The target, UPF0102 protein A3F87_01525 from unclassified Candidatus Omnitrophota (possibly one domain of it): MGNKELGDLGEKHAARSLVLKGYSLLARKFRCRFGEIDIIALDKGTLVFIEVRSRSDEEYGLPYETINHRKRQHIRRVATAFQMKYGLLDHDSRFDCVSVIFDKNGNLKDMELIKDAFWS

The starting binder, a 120-residue nanobody: EVQLVESGGGLVQPGGSLRLSCAASGFTISDYNMAWFRQAPGKEREFVAESFFSGAILYGASVVGRFTMSRDDSKNTVYLQMNSLRAEDTAVYYCAAEDYDDGGGDYDYWGQGTLVTVSS

Folding the sequences together gives this model.
Amino acid sequence: MGNKELGDLGEKHAARSLVLKGYSLLARKFRCRFGEIDIIALDKGTLVFIEVRSRSDEEYGLPYETINHRKRQHIRRVATAFQMKYGLLDHDSRFDCVSVIFDKNGNLKDMELIKDAFWS
Amino acid sequence: EVQLVESGGGLVQPGGSLRLSCAASGFTISDYNMAWFRQAPGKEREFVAESFFSGAILYGASVVGRFTMSRDDSKNTVYLQMNSLRAEDTAVYYCAAEDYDDGGGDYDYWGQGTLVTVSS
Repeated sequence: MGNKELGDLGEKHAARSLVLKGYSLLARKFRCRFGEIDIIALDKGTLVFIEVRSRSDEEYGLPYETINHRKRQHIRRVATAFQMKYGLLDHDSRFDCVSVIFDKNGNLKDMELIKDAFWS
Repeated sequence: EVQLVESGGGLVQPGGSLRLSCAASGFTISDYNMAWFRQAPGKEREFVAESFFSGAILYGASVVGRFTMSRDDSKNTVYLQMNSLRAEDTAVYYCAAEDYDDGGGDYDYWGQGTLVTVSS
């Protein structure tokens, strides 16, 4: 399975899992000139910008798959663009990460939601 | 042919209420995020509210607590209940639609607008 196909599938699983955890989805693949955010949602009134990281089983168990500094800056700029579009610059917000792990056949093996991922 | 037709605008005294409707034809609103914008003379267009496909609703800061947006998929229509109206709410109100799977671009469809005047 190619990286794009794996990423698209991971986003679908993440979106479903977030809804089951009580998130209300606002956008998928929100884009502007600075980049893209995979999922944007509300969690109990908090505006949440979500990066989905998909990987294969052989990478399972790696500690702290973090988003690098360059990616974080792009995500922050895109988040600001979303907030400006709706006049929400003063709204409570955070960044979450969803890690999605597939087996060699492309079946979902594991999924982890990491709240407030940019600060830890 | 795709159309969004707003109705329900008019003259109202401060503190009064109005209910706006936006009827869609040529597409099904259940596949879209639906929005209200307004533009007062000499001002930039301002975000008022958006009803997301998920059921989530965002309000602009100037109207939160006073305006309530809803949708009725069976009538292919969205509504804006405007309470506690103020002079600064005077504007042409526009309905807009955007595909929920690509919320970063421009809105796909716009209505012609309905005038709301709040005056003694």

The site spanned target strand residues, including L25, L26, R28 and R31, and a helix bearing F82, K85 and Y86. The nanobody's CDR2 loop lay against the leucines and aromatic rings, while CDR3 reached the basic residues. Numbering is sequential along each chain, without an antibody scheme, and residues belong to the binder unless marked as the target's.

All structures and binding effects here were predicted by computation, and none is an experimental finding. Each round mutated the reference, meaning the best design so far, and was compared with it.

## Round 1: N33L and S54G

N33 in CDR1 grazed target L26, while S54 in CDR2 rested on target L25 and hydrogen-bonded to its backbone. The variant underperformed the starting design in silico and could not be placed reliably on the target. Losing the serine hydroxyl may have cost that bond, though N33L could also have contributed.

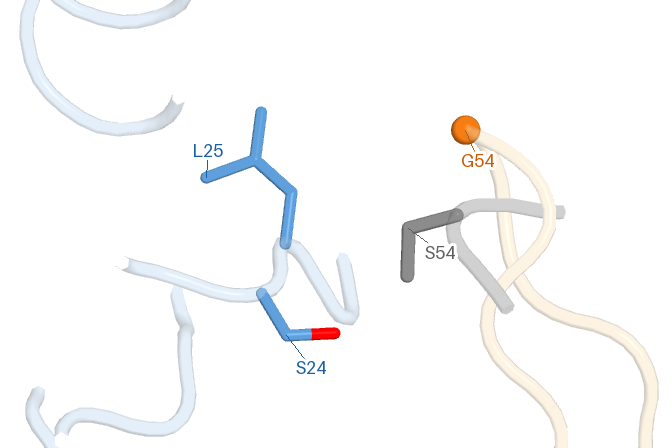
S54G beside target S24 and L25, with the old side chain in gray, the new residue in orange and target residues in blue. Throughout, dashed lines are the polar contacts of just the one model drawn; the text follows the consensus of the predictions, so the two can differ.

## Round 2: N33D and F52Y

N33 lay at the edge of target L26, and F52 in CDR2 packed against target L26 and Y86. These mutations were predicted to diminish binding greatly. No dependable pose emerged, but adding a charge and a hydroxyl beside a leucine plausibly made that surface harder to bury.

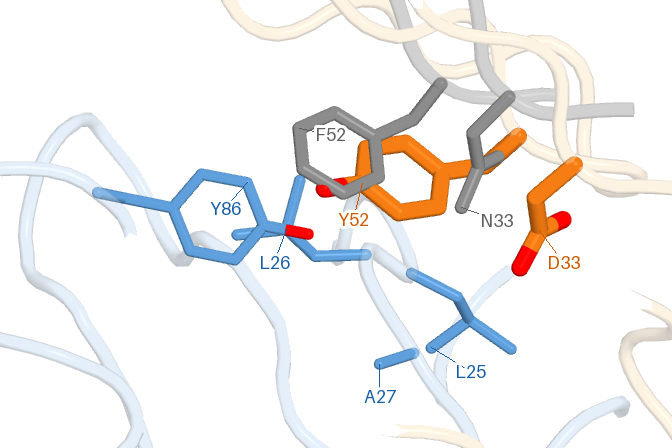
F52Y and N33D near target L25, L26, A27 and Y86.

## Round 3: L58K and E98D

L58 in CDR2 sat among target L26, L42, F82, Y86 and L88. E98 in CDR3 formed a salt bridge with target K85 and a hydrogen bond to target Y86. The variant was predicted to bind far worse, and its placement was uncertain. Lysine probably suited the oily patch poorly, and the shorter aspartate may have struggled to reach its partners.

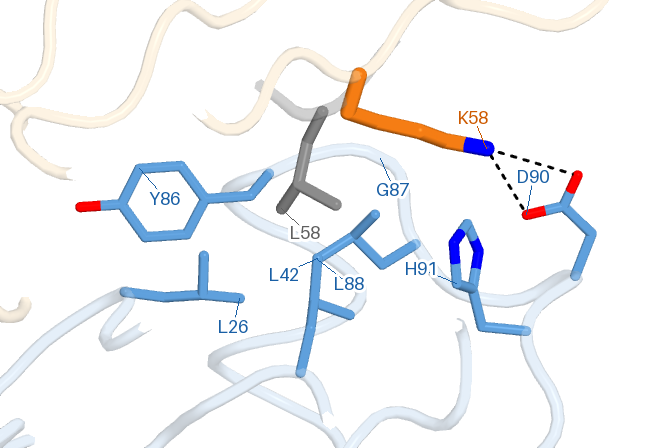
L58K among target L26, L42, Y86 and L88.

## Round 4: F52A and S54K

F52 covered target L26 and Y86, and S54 held the backbone of target L25. Predicted binding fell sharply, with no trustworthy pose. Alanine likely left a gap where the ring had been, while lysine may have been too long to replace serine.

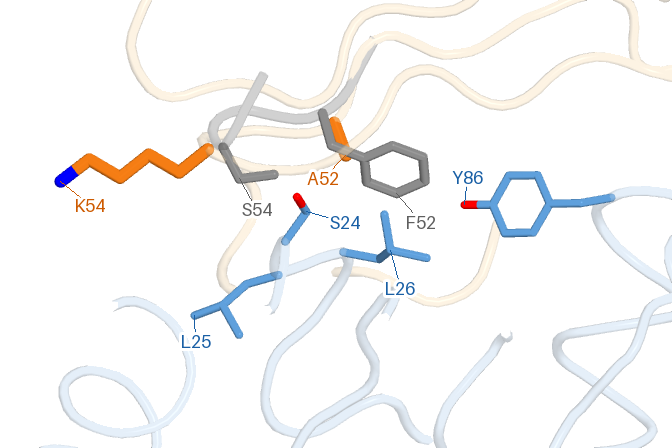
F52A and S54K laid onto the reference pose, with target S24, L25, L26 and Y86.

## Round 5: F52I and G104E

F52 leaned on target L26 and Y86, whereas G104 in CDR3 only brushed target F30 and R31. The pair underperformed badly in silico, and its contacts could not be assigned. Branched isoleucine may have fitted worse than a flat ring, and glutamate may have restricted a turn that relied on glycine.

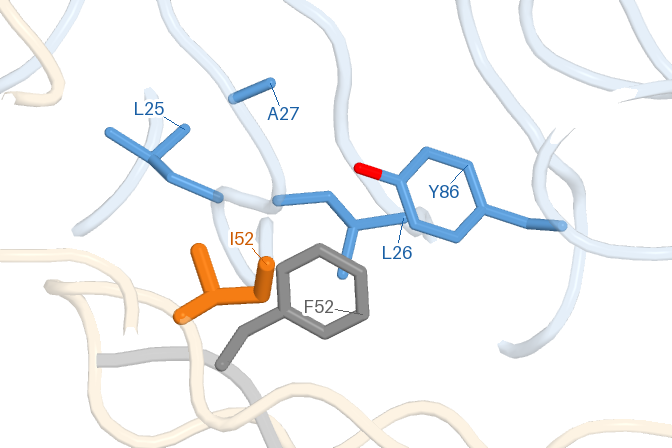
F52I beside target L25, L26, A27 and Y86.

## Round 6: Y100S and G103S

In CDR3, Y100 made only glancing contact with target R28, as did G103 with target F30. The variant was predicted to bind better and became the reference, carrying both mutations forward. S100 had no lasting contact, while S103 made a backbone hydrogen bond to target K85. That bond, or shedding a bulky and little-used ring, may have helped the loop settle.

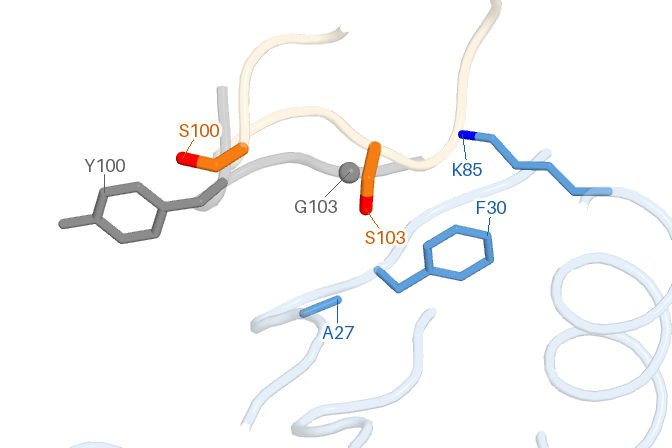
G103S and Y100S with target A27, F30 and K85.

## Round 7: G104P and Y107L

G104 skimmed target F30, R31 and K85, and Y107, also in CDR3, lay against that lysine. Binding was predicted to be much worse, and the pose was unresolved. Proline may have forced an unsuitable loop shape, while leucine lacked the broad face that tyrosine offered the lysine's hydrocarbon stem.

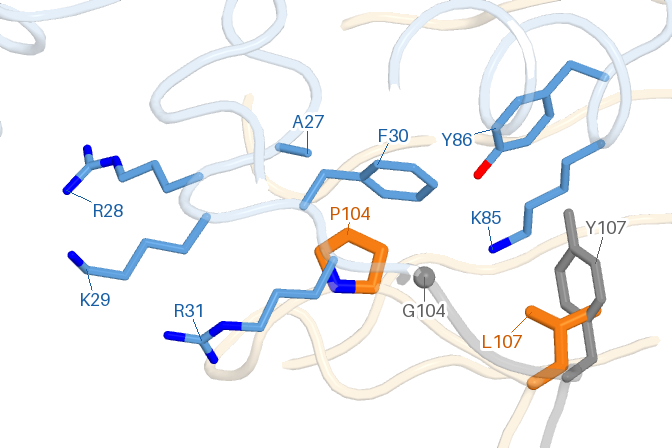
G104P and Y107L near target F30, R31, K85 and Y86.

## Round 8: F53L and E98R

F53 in CDR2 packed against target L25, and E98 engaged target K85 and Y86. This variant fell far below the reference in silico, without a reliable pose. Charge reversal was a likely cause, since arginine would repel the lysine that glutamate had attracted, but the lost ring may also have mattered.

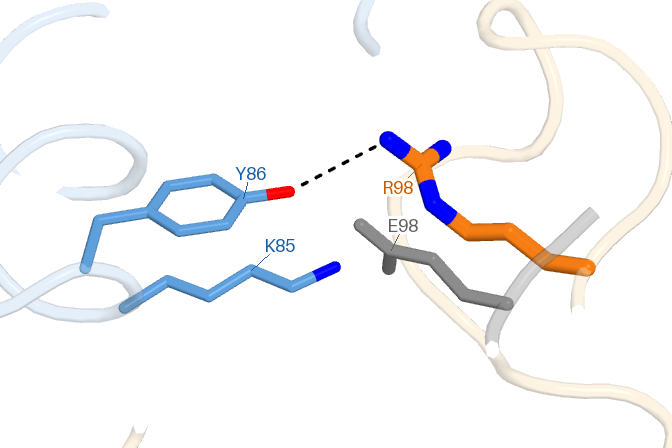
E98R beside target K85 and Y86.

## Round 9: F52L and F53L

F52 contacted target L26 and Y86, and F53 contacted target L25. Exchanging both for leucine was predicted to weaken binding severely. No convincing pose was found. Because leucine is also hydrophobic, the result suggested that ring size or shape mattered at one or both positions.

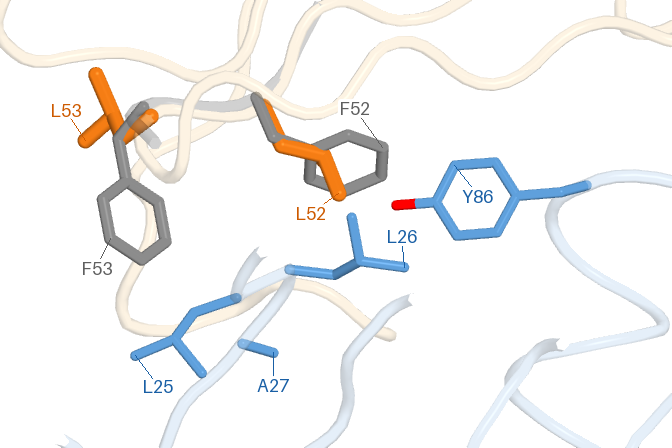
F52L and F53L laid onto the reference pose, with target L25, L26, A27 and Y86.

## Round 10: G105L and D106E

In CDR3, G105 scarcely reached target K85, and D106 had no persistent partner. The variant outperformed the reference in silico, so both mutations were kept.

L105 packed against target F30, C32, A81 and K85, while E106 stayed out of contact. D102 gained a salt bridge with target R31, S103 traded its bond to target K85 for backbone pairing with that arginine, and F53 reached target R28. L58 lost contact with target F82 and L88. Burying leucine between strand and helix was the likeliest benefit, although it was not tested alone.

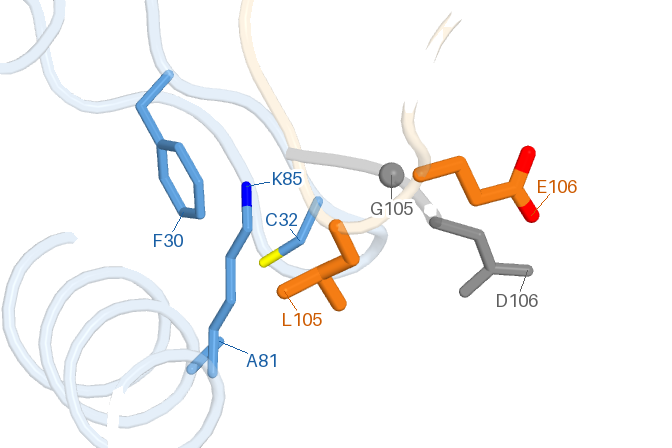
G105L and D106E with target F30, C32, A81 and K85.

## Round 11: F52I and D101E

F52 spanned target L26 and Y86, and D101 in CDR3 formed a salt bridge with target R28. The prediction was for much poorer binding. E101 preserved the bridge, but I52 touched only target L26, pointing to lost aromatic packing against target Y86 as the probable cost.

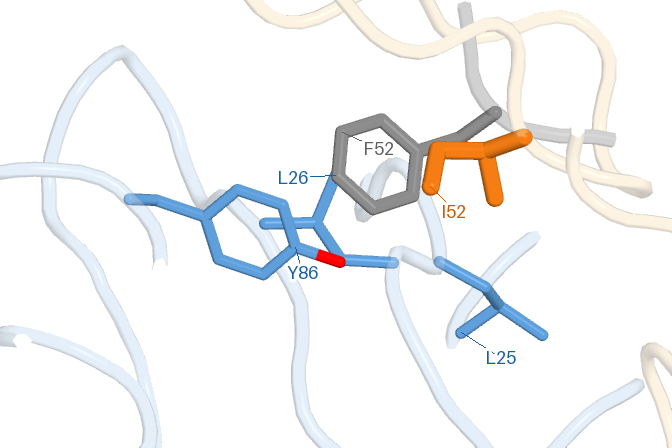
F52I with target L25, L26 and Y86.

## Round 12: F53L and L105G

F53 rested on target L25 and R28, and L105 on target F30, C32, A81 and K85. Together the mutations were predicted to diminish binding. L53 had no stable contact, and G105 merely grazed target R31 and K85. The bonds from D102 and S103 to target R31 disappeared, as did one from G104 to target K85, although S103 and L58 recovered some earlier contacts. This partial reversal of round 10 suggested that L105 also helped position the loop.

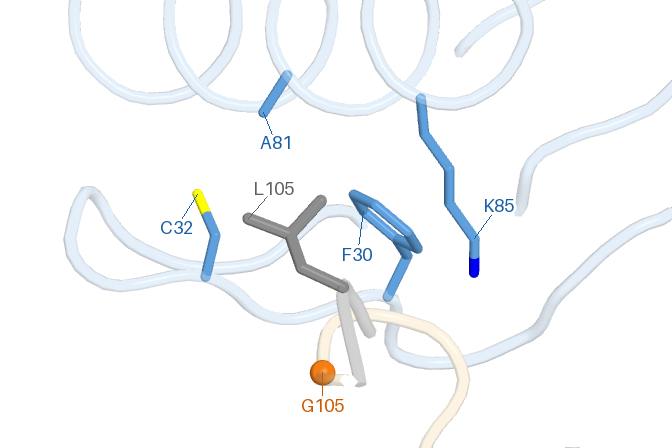
L105G beside target F30, C32, A81 and K85.

## Round 13: F52W and Y107F

F52 met target L26 and Y86, while Y107 met target K85. The variant underperformed by a wide margin in silico. Both new rings kept those contacts, with W52 adding target F82 and F107 adding target Y86. Among other shifts, L58 left target Y86, and L105 left target F30 and K85. Tryptophan may have crowded the interface, but the contacts did not clearly explain so large a drop.

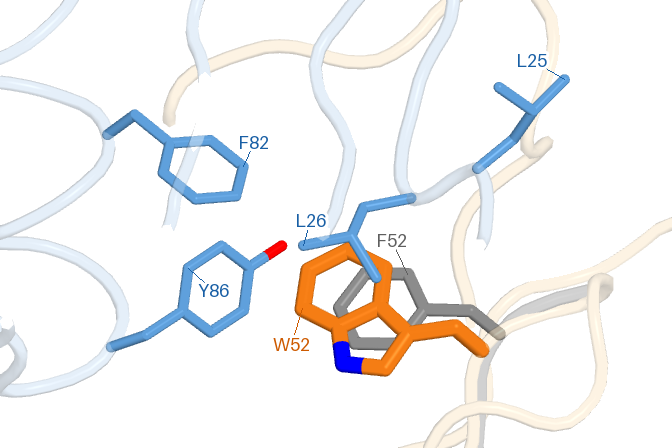
F52W among target L25, L26, F82 and Y86.

## Round 14: L58F and D101S

In the reference, L58 packed only against target Y86, and D101 paired with target R28. The mutations were predicted to boost binding, and both entered the reference.

F58 reached target L26, L42, F82, Y86 and L88, and S101 lay against target R28 without the salt bridge. S54 gained a hydrogen bond to target S24, and D102 paired backbones with target R28, which F53 no longer touched. The larger ring probably filled the hydrophobic patch better, and serine may have let CDR3 align with the strand.

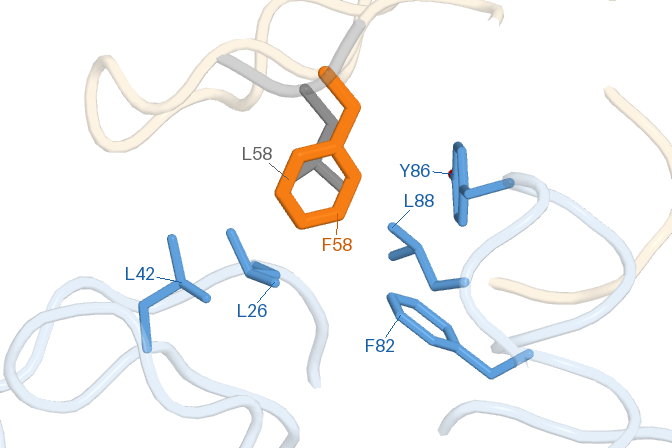
L58F among target L26, L42, F82, Y86 and L88.

## Round 15: F58M and S101L

F58 covered that hydrophobic patch, and S101 sat against target R28. The variant was predicted to bind far worse. M58 retained target L26, Y86 and L88 but missed L42 and F82, and L101 only brushed target R31. Hydrogen bonds from N33 and S54 were lost too, along with F53 packing on target L26. Flexible methionine may have anchored CDR2 less well, and leucine may have been too bulky at 101.

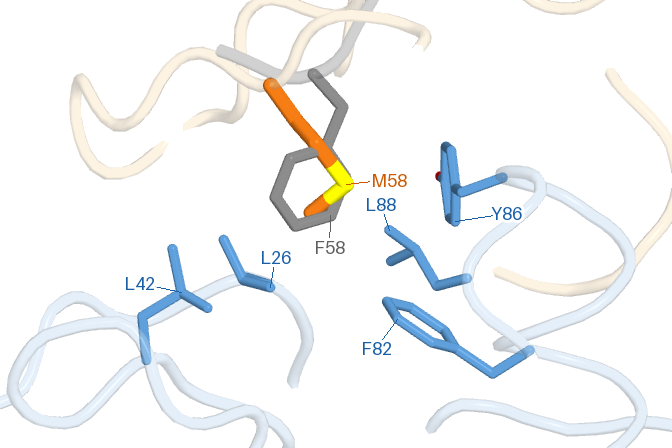
F58M with target L26, L42, F82, Y86 and L88.

## Round 16: F52L and S100I

F52 packed against target L26 and Y86, and S100 shared a backbone hydrogen bond with target R28. Modelled binding dropped steeply, leaving no credible pose. Removing the ring may again have been costly, and isoleucine may have obstructed the close approach of the backbones.

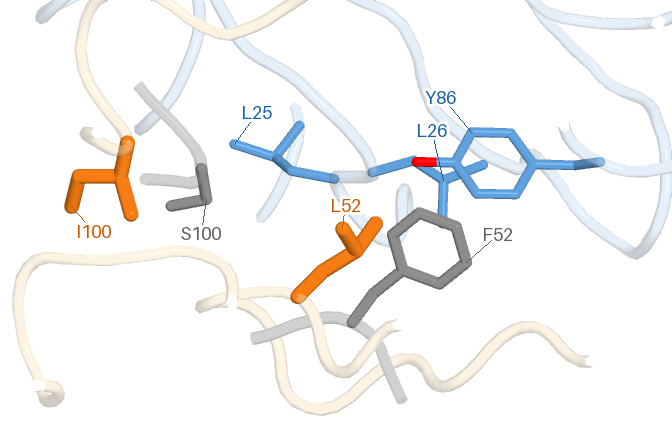
F52L and S100I with target L25, L26 and Y86.

## Round 17: N33L and F53I

N33 hydrogen-bonded to the backbone of target L26, and F53 lay over target L25 and L26. The variant greatly underperformed in silico and could not be positioned with confidence. Leucine's side chain cannot hydrogen-bond, and isoleucine probably covered the strand less well than phenylalanine.

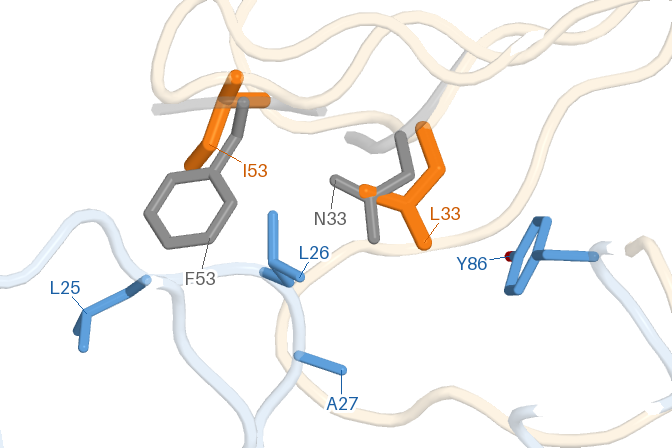
F53I and N33L near target L25, L26, A27 and Y86.

## What the predictions favor

The best design came from round 14. It carried L58F, Y100S, D101S, G103S, G105L and D106E, had a confidently modelled interface, and was predicted to bind far better than the start.

Its sequence: EVQLVESGGGLVQPGGSLRLSCAASGFTISDYNMAWFRQAPGKEREFVAESFFSGAIFYGASVVGRFTMSRDDSKNTVYLQMNSLRAEDTAVYYCAAEDSSDSGLEYDYWGQGTLVTVSS

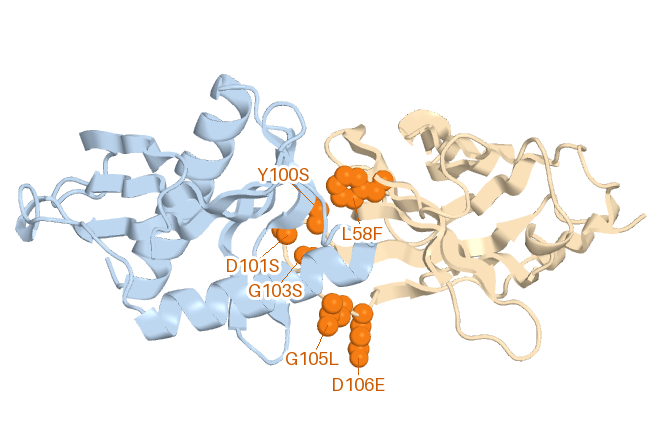
The whole final complex, with the target in pale blue, the binder in pale orange and side chains that differ from the start as orange spheres.

Because mutations came in pairs, preferences at single positions remain inferences. The predictions favored phenylalanines at 52 and 58 against the surface around target L26 and Y86, another at 53 over target L25, and leucine at 105 between target F30 and A81. F47 and E50, never varied, also contacted target Y86.

Around this hydrophobic core, they favored short polar side chains at 33 and 54 for hydrogen bonds to the strand, with E98 and Y107 against target K85. Small residues at 100, 101, 103 and 104 accompanied backbone pairing of CDR3 with target R28 and R31, while acidic D102 met the latter's charge. Position 106 showed no clear role.

The predictions argued against adding charge to the hydrophobic patch, putting a positive residue opposite target K85, and crowding or stiffening the small CDR3 positions. Every variant that replaced F52, whether with a smaller, larger or more polar residue, was predicted to bind far worse.